# Side-chain requirements for a nanobody against a bacterial YCII-related domain-containing protein

This site on a bacterial YCII-related domain-containing protein poses a mixed chemical problem. Its helices, strands and loops present nonpolar side chains alongside polar groups and exposed backbone. A binder has to cover the nonpolar surface while compensating any polar group it separates from water.

Target sequence: MPKYIYIYHGGSKPETEAEQQRVMAAWGAWMEDLGPKLADGGAPVGQSKTVTKDGVSDDGGANPISGYSMVEATDHDEAAKMAAGCPILDDGGTVEIAEILPM

Starting nanobody sequence: EVQVVESGGGLVQPGGSLRLSCAASGFTLGFPALLVGWYRQAPGNQHERVAIIDWRGKTDYPDSVKGRFTISRDNAKNTGYLQMNSLKSEDTAVYYCAALLVAIPGLTYWGQGTQVTVSS

Modelled complex:
Amino acid sequence: MPKYIYIYHGGSKPETEAEQQRVMAAWGAWMEDLGPKLADGGAPVGQSKTVTKDGVSDDGGANPISGYSMVEATDHDEAAKMAAGCPILDDGGTVEIAEILPM
Amino acid sequence: EVQVVESGGGLVQPGGSLRLSCAASGFTLGFPALLVGWYRQAPGNQHERVAIIDWRGKTDYPDSVKGRFTISRDNAKNTGYLQMNSLKSEDTAVYYCAALLVAIPGLTYWGQGTQVTVSS
Repeated sequence: MPKYIYIYHGGSKPETEAEQQRVMAAWGAWMEDLGPKLADGGAPVGQSKTVTKDGVSDDGGANPISGYSMVEATDHDEAAKMAAGCPILDDGGTVEIAEILPM
Repeated sequence: EVQVVESGGGLVQPGGSLRLSCAASGFTLGFPALLVGWYRQAPGNQHERVAIIDWRGKTDYPDSVKGRFTISRDNAKNTGYLQMNSLKSEDTAVYYCAALLVAIPGLTYWGQGTQVTVSS
């Protein structure tokens, strides 16, 4: 089955305990819904650096990465449909989706 | 209330072993999208991550502790563990347990820390 990377961008830190609980519950529910299709649960990432021919910046530019996961899906459209439930979308973030090409 | 509490620190001789525990309350350590990490801080230094485990059991370690430290989790007891073997004086630090969400930067629950001292 084709494998897709989900690259999370943005998102915001929940400020209250109630919002933290809501966010944690939403992520847990979404990951459980993905179930066996979730090939790699992923990890959070730290602050980005951006390297260009002009030097190094201590940020991720306009769209910094927040974390990643990997899923299996029949095609790109299914992978996108599965990502529509991602809680980061409610917190100002996005999910970038690309096929991990077979080697 | 959501919290993690460390225990098991102490004084140990070089070459010895300690097992740290990380008891969670108000949430489940095996909760999907939640990671458990162990961090340490010696006086005058910044925090160093020494182990991380995700909810499916995937682990990662820096080279400084790889092969000596083992992170694990007992979901039935809602407790994470750090087994530390072949301890060295440079492992002396306050050790912190943390629970982290996979993709929300800054959503982390820290414990108060437990002192580990490796000395003759």

All structures and binding outcomes here are computed, not measured. Numbering is sequential along each chain and follows no antibody scheme.

In the starting model, the binder's CDR1 loop lies against target helix residues M24, A25, W27 and G28. CDR2 meets the target loop around L38, and CDR3 reaches target Y8, P14, Q20, M24, W27 and A43. Each round modifies the best design so far and is compared with it, and edits are carried forward only where stated.

## 1. G30→F

The CDR1 edit G30→F is predicted to impair binding. The glycine has no stable contact with the target, and the variant cannot be placed reliably, so contacts do not explain the result. The loop may need glycine's small size or backbone freedom.

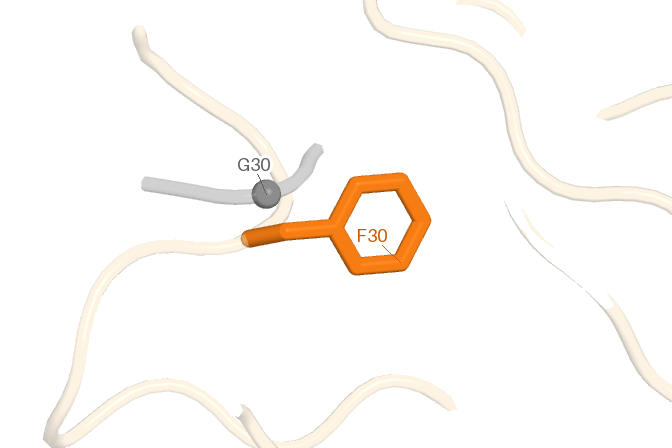
G30→F, with the old side chain in gray and the new in orange; target residues, blue in the close-ups, are too distant to appear here. Here and below, any dashes link polar atoms that lie close in one sampled model; the text goes by what most predictions agree on, which may be fewer bonds.

## 2. F27→M

With F27→M in CDR1, predicted binding is improved. Phenylalanine only grazes target M24, whereas methionine packs against it, perhaps because a flexible chain fits better than a rigid ring. Hydrogen bonds form from the binder's V2 backbone to target E17 and from binder T28 to target Q21, while binder F31 and P32 lose packing on the helix. The edit is carried forward.

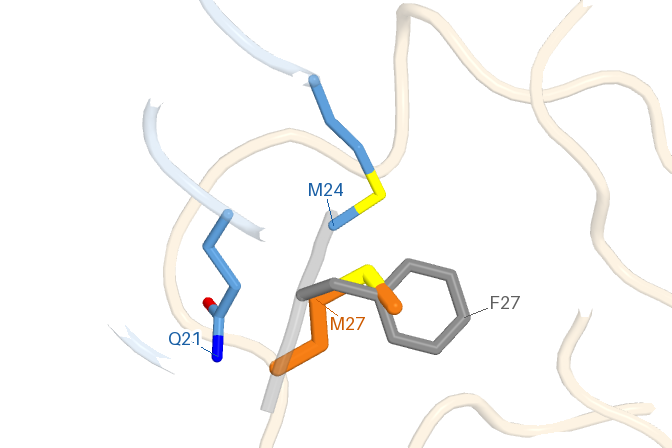
F27→M beside target Q21 and M24, with the old binder overlaid on the new pose.

## 3. L35→W

L35→W in CDR1 is computed to be unfavorable. The leucine makes only marginal contact with target G42, and the tryptophan variant has no dependable binding pose. There may be too little room here for an indole ring.

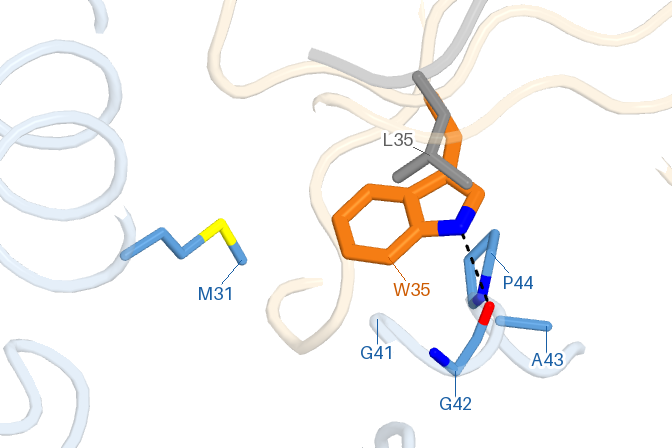
L35→W with target M31 and G41 through P44.

## 4. D54→A and R56→Q

Together, the CDR2 edits D54→A and R56→Q are predicted to be very harmful. Binder D54 only brushes target G41, but binder R56 hydrogen-bonds to the backbone of target G35 and L38 and rests against L38. The variant's placement is uncertain. Losing arginine's reach and hydrogen-bond donors is a plausible cause, although this round cannot separate the edits.

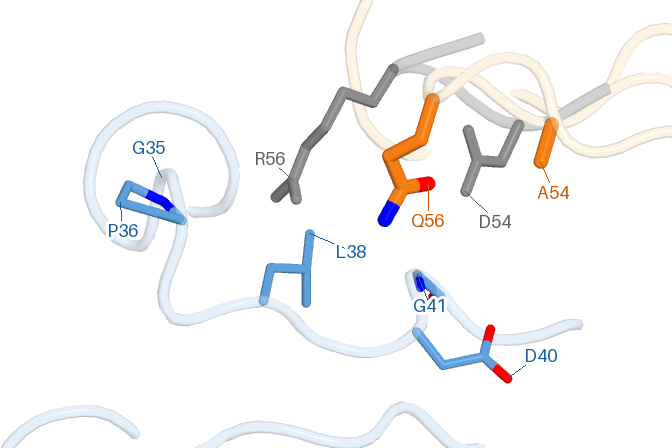
D54→A and R56→Q with target G35, P36, L38, D40 and G41.

## 5. L34→H

The predicted effect of L34→H in CDR1 is strongly negative. The leucine lies against target M24, a pairing of two nonpolar side chains, and no reliable pose emerges with histidine. A flat, polar ring may be a poor partner for this methionine.

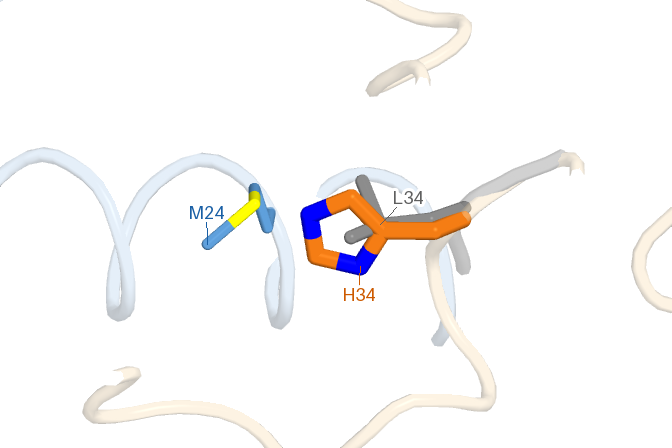
L34→H near target M24, with the variant overlaid on the earlier design's pose.

## 6. V102→P

V102→P in CDR3 is predicted to impair binding. The valine nestles among target Y8, W27, G42 and A43, while the proline variant cannot be positioned with confidence. Proline is similar in size but restricts the backbone and lacks an amide hydrogen, so it may distort the loop.

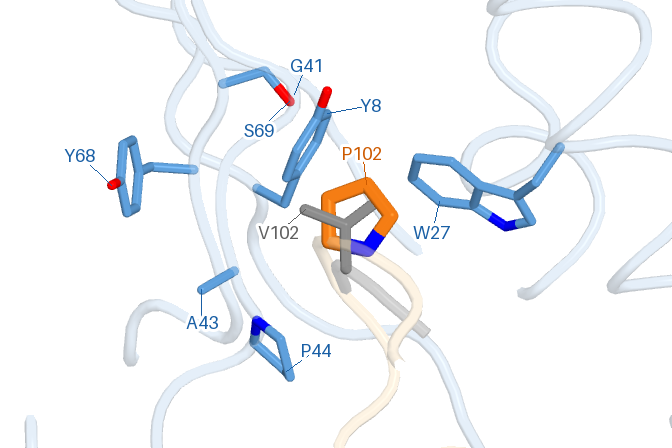
V102→P among target Y8, W27, G41, A43, P44, Y68 and S69.

## 7. L34→F

With L34→F in CDR1, predicted binding is greatly reduced. Leucine's contact with target M24 gives way to a complex with no well-defined arrangement. Phenylalanine is also nonpolar, which suggests that hydrophobicity is insufficient here and that leucine's size and shape matter.

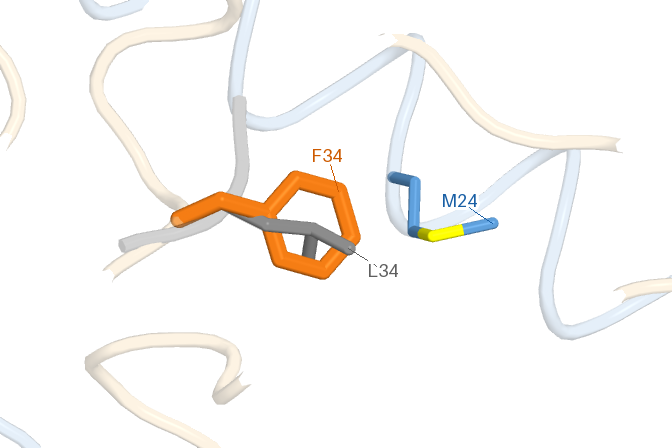
L34→F next to target M24.

## 8. R56→H

R56→H in CDR2 is computed to be unfavorable. Arginine reaches the backbone of target G35 and L38, whereas the histidine variant yields no trustworthy pose. The shorter side chain probably cannot span that distance. This single edit supports a role for the arginine independent of any change at binder D54.

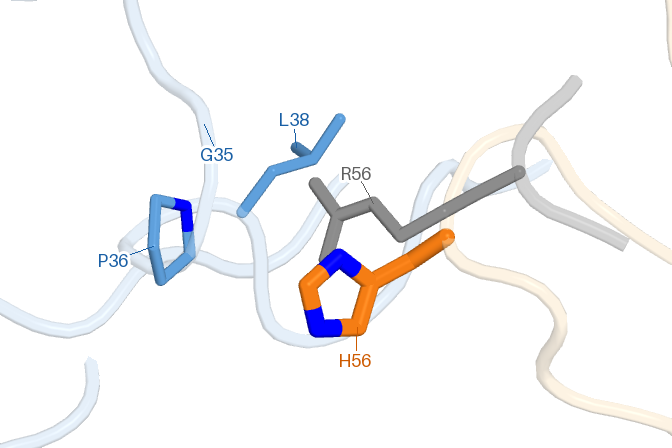
R56→H beside target G35, P36 and L38.

## 9. V102→I

After V102→I in CDR3, predicted binding is essentially unchanged. Isoleucine keeps valine's packing against target W27, G42 and A43, adds G41 and P44, and loses Y8. The position seems to tolerate a slightly larger branched side chain without net benefit, and valine stays.

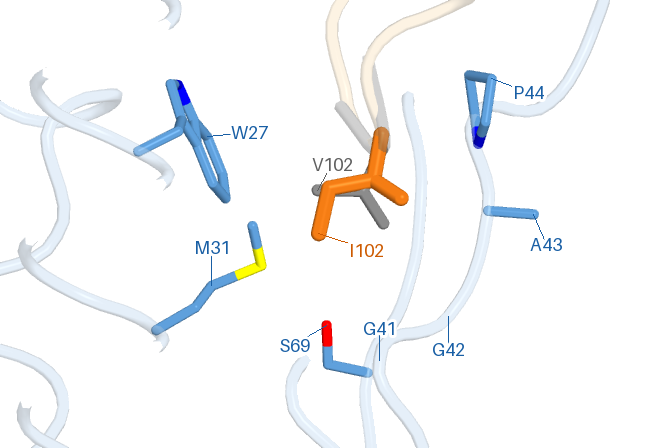
V102→I with target W27, M31, G41 through P44, and S69.

## 10. L34→D

L34→D in CDR1 is predicted to impair binding severely. The edit removes the leucine that contacts target M24, and the resulting pose is unresolved. Burying a carboxylate against methionine would probably be costly. Taken with histidine and phenylalanine, aspartate points to a need for both nonpolar character and a leucine-like shape.

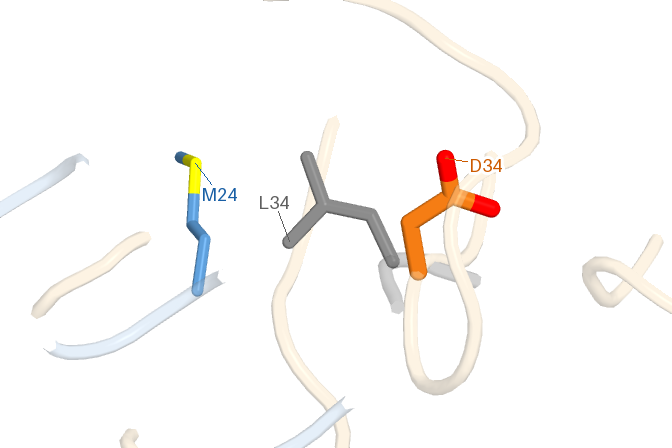
L34→D next to target M24.

## 11. F31→N

The predicted effect of F31→N in CDR1 is strongly positive. In the best design so far, the phenylalanine has no persistent target contact, whereas asparagine hydrogen-bonds to the backbone of target M24. Binder P32 and V102 gain packing against target M31. At target Q21, hydrogen bonds from binder T28 and L29 disappear and binder V2 makes contact. Trading an idle ring for a short polar group may seat the loop better, and the edit is carried forward.

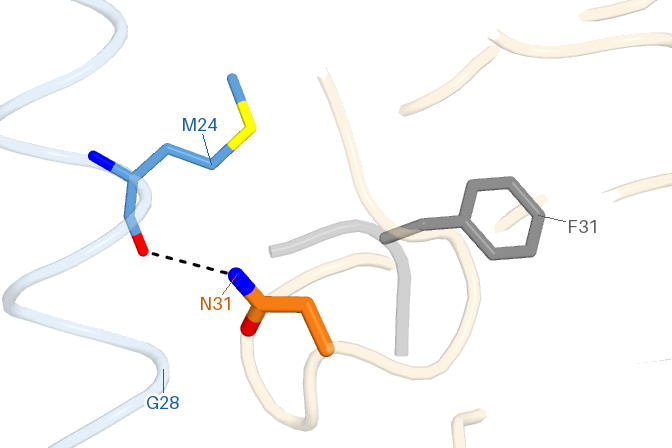
F31→N near target M24 and G28, with the old binder overlaid on the new pose.

## 12. A33→V

A33→V in CDR1 is predicted to be harmful. Valine retains alanine's contact with target W27 and also reaches M31. However, binder V102 loses target M31, binder L34 loses target M24, and binder I104 loses target K13. The added bulk appears to gain its contact at the expense of other residues.

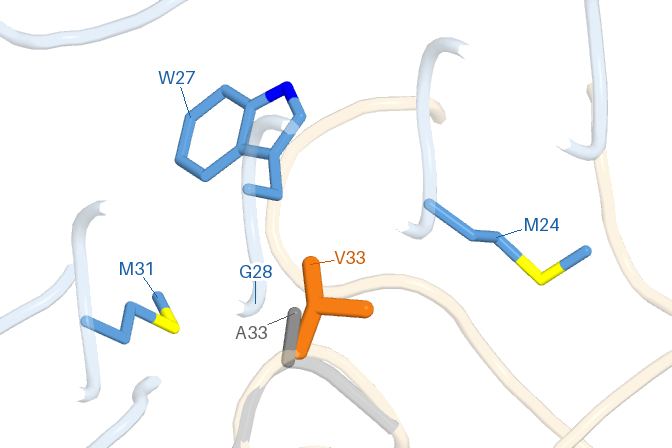
A33→V with target M24, W27, G28 and M31.

## 13. W55→K

With W55→K in CDR2, predicted binding is reduced. Tryptophan lies across target L38, D40 and G41, while lysine finds no lasting partner, even with the acidic D40 nearby. CDR3 contacts also rearrange, with gains at target W27 and P44 and losses at K13 and S66. A broad ring probably covers this target loop better than a flexible charged chain.

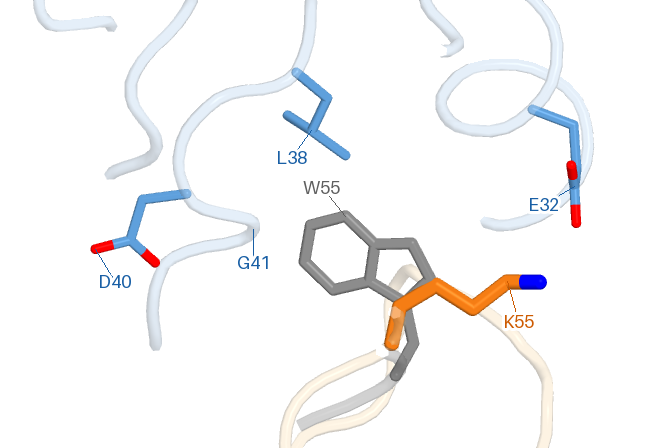
W55→K near target E32, L38, D40 and G41.

## 14. A103→L and L107→S

The CDR3 pair A103→L and L107→S is computed to be highly unfavorable. Binder L103 keeps alanine's contacts with target Y8 and W27 and adds A43 and P44. Binder S107 merely skims target P14 and M24, where leucine packs against P14 and Q20. The pose shifts, and backbone hydrogen bonds from binder V2 and G26 are lost. Crowding at 103, lost packing at 107, or both could be responsible.

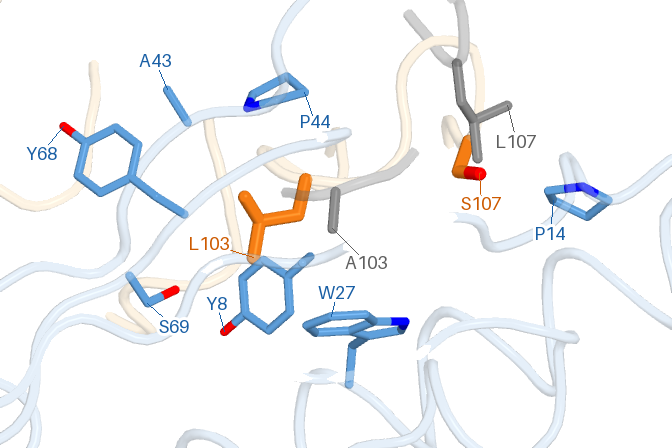
A103→L and L107→S with target Y8, P14, W27, A43, P44, Y68 and S69.

## 15. L107→F

L107→F in CDR3 is predicted to improve binding. Phenylalanine preserves leucine's contacts with target P14 and Q20 and extends to K13, V23 and M24, apparently filling the space between loop and helix more fully. Among other changes, the binder's A103 backbone gains a hydrogen bond to target S66, while binder R56 and G106 lose theirs to target G35 and K13, respectively. The edit is carried forward.

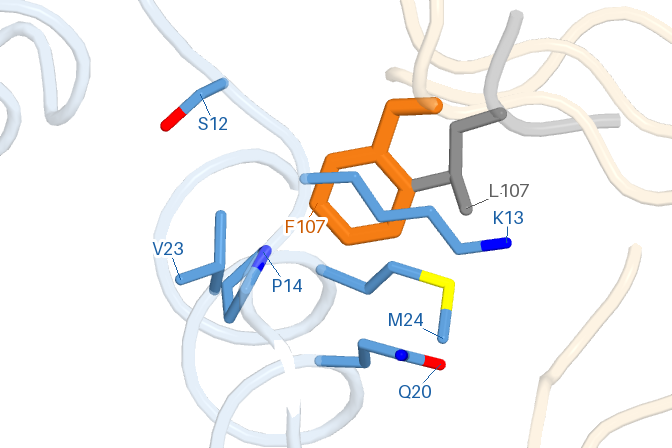
L107→F among target S12, K13, P14, Q20, V23 and M24.

## 16. A103→N

The predicted effect of A103→N in CDR3 is strongly negative. Asparagine still contacts target Y8 and W27, and it hydrogen-bonds to target S69 and the backbone of G41 and Y68. However, the backbone bond to target S66 disappears, as do packing contacts from binder L100, L101 and I104. The new bonds may not repay the cost of fitting a larger, polar group into a confined space.

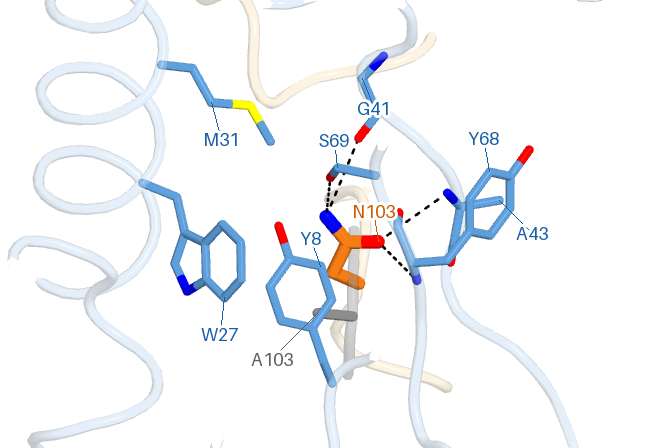
A103→N with target Y8, W27, M31, G41, A43, Y68 and S69.

## 17. V102→F and A103→G

With V102→F and A103→G in CDR3, predicted binding is sharply reduced. Binder F102 adds target Y8, G41 and P44 to valine's contacts. Binder G103 gives up alanine's packing and its bond to target S66, only grazing target W27 and I88. Binder L101 and P105 also lose packing. The large ring may displace the loop, but neither edit is tested alone.

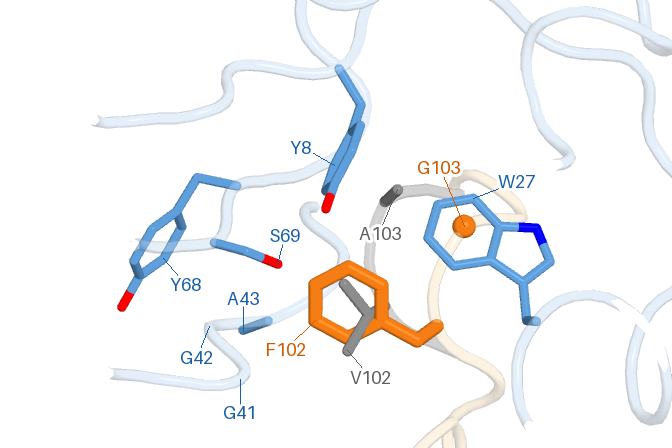
V102→F and A103→G with target Y8, W27, G41 through A43, Y68 and S69.

## 18. A103→G and T108→D

The CDR3 pair A103→G and T108→D is predicted to be helpful. Glycine loses alanine's packing against target Y8 and W27 but keeps the backbone bond to S66, and binder I104 now contacts target W27. Threonine only brushes target K13, whereas D108 hydrogen-bonds to it through the binder backbone. Aspartate's charge may also suit that lysine, although no salt bridge is modelled. The predicted gain comes despite lost packing from binder P105 and a like-charge approach between binder E1 and target E17. Neither edit can be credited alone, and both are kept.

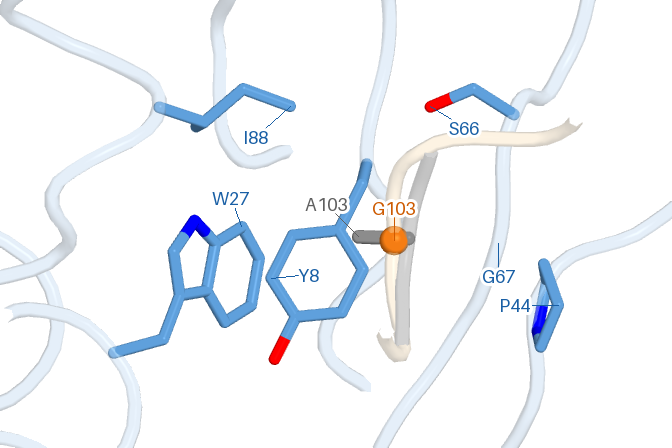
A103→G with target Y8, W27, P44, S66, G67 and I88.

## The best design and what the target favors

The best design overall carries F27→M, F31→N, A103→G, L107→F and T108→D. Its predicted binding is greatly improved over the start, and its interface is modelled with confidence.

Final nanobody sequence: EVQVVESGGGLVQPGGSLRLSCAASGMTLGNPALLVGWYRQAPGNQHERVAIIDWRGKTDYPDSVKGRFTISRDNAKNTGYLQMNSLKSEDTAVYYCAALLVGIPGFDYWGQGTQVTVSS

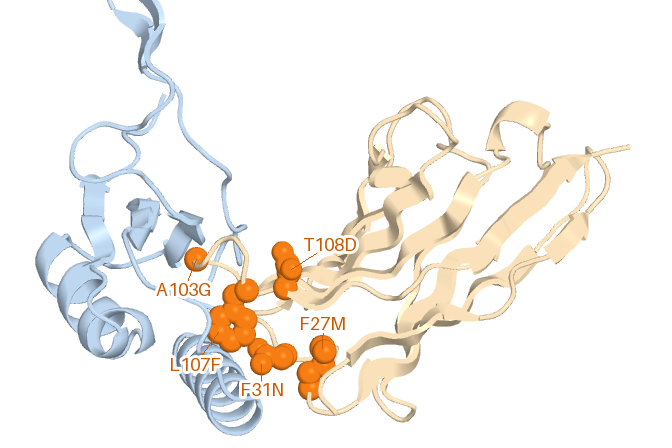
The final complex, with the target in pale blue, the binder in pale orange and side chains that differ from the start as orange spheres.

The predictions favor closely fitted nonpolar packing around target M24, W27 and M31. On the binder, this means a flexible methionine at 27, a small alanine at 33, leucine at 34, valine or isoleucine at 102, and an aromatic phenylalanine at 107. Binder position 103 does best when small, as alanine or, together with D108, as glycine.

Around this core, the predictions favor hydrogen bonds involving backbone. Binder N31 bonds to the main chain of target M24, and the long binder R56 reaches that of target L38 and A39, with the ring of binder W55 resting on L38. The binder's own backbone at 103 and 108 engages target S66 and K13.

The predictions argue against replacing binder L34 with a ring or a charge, shortening R56, or placing lysine at 55 or proline at 102. They also disfavor added bulk at 30, 33, 35 and 103. Extra contacts at one residue are a poor guide on their own, since several variants that gain them lose contacts elsewhere and are predicted to bind less well.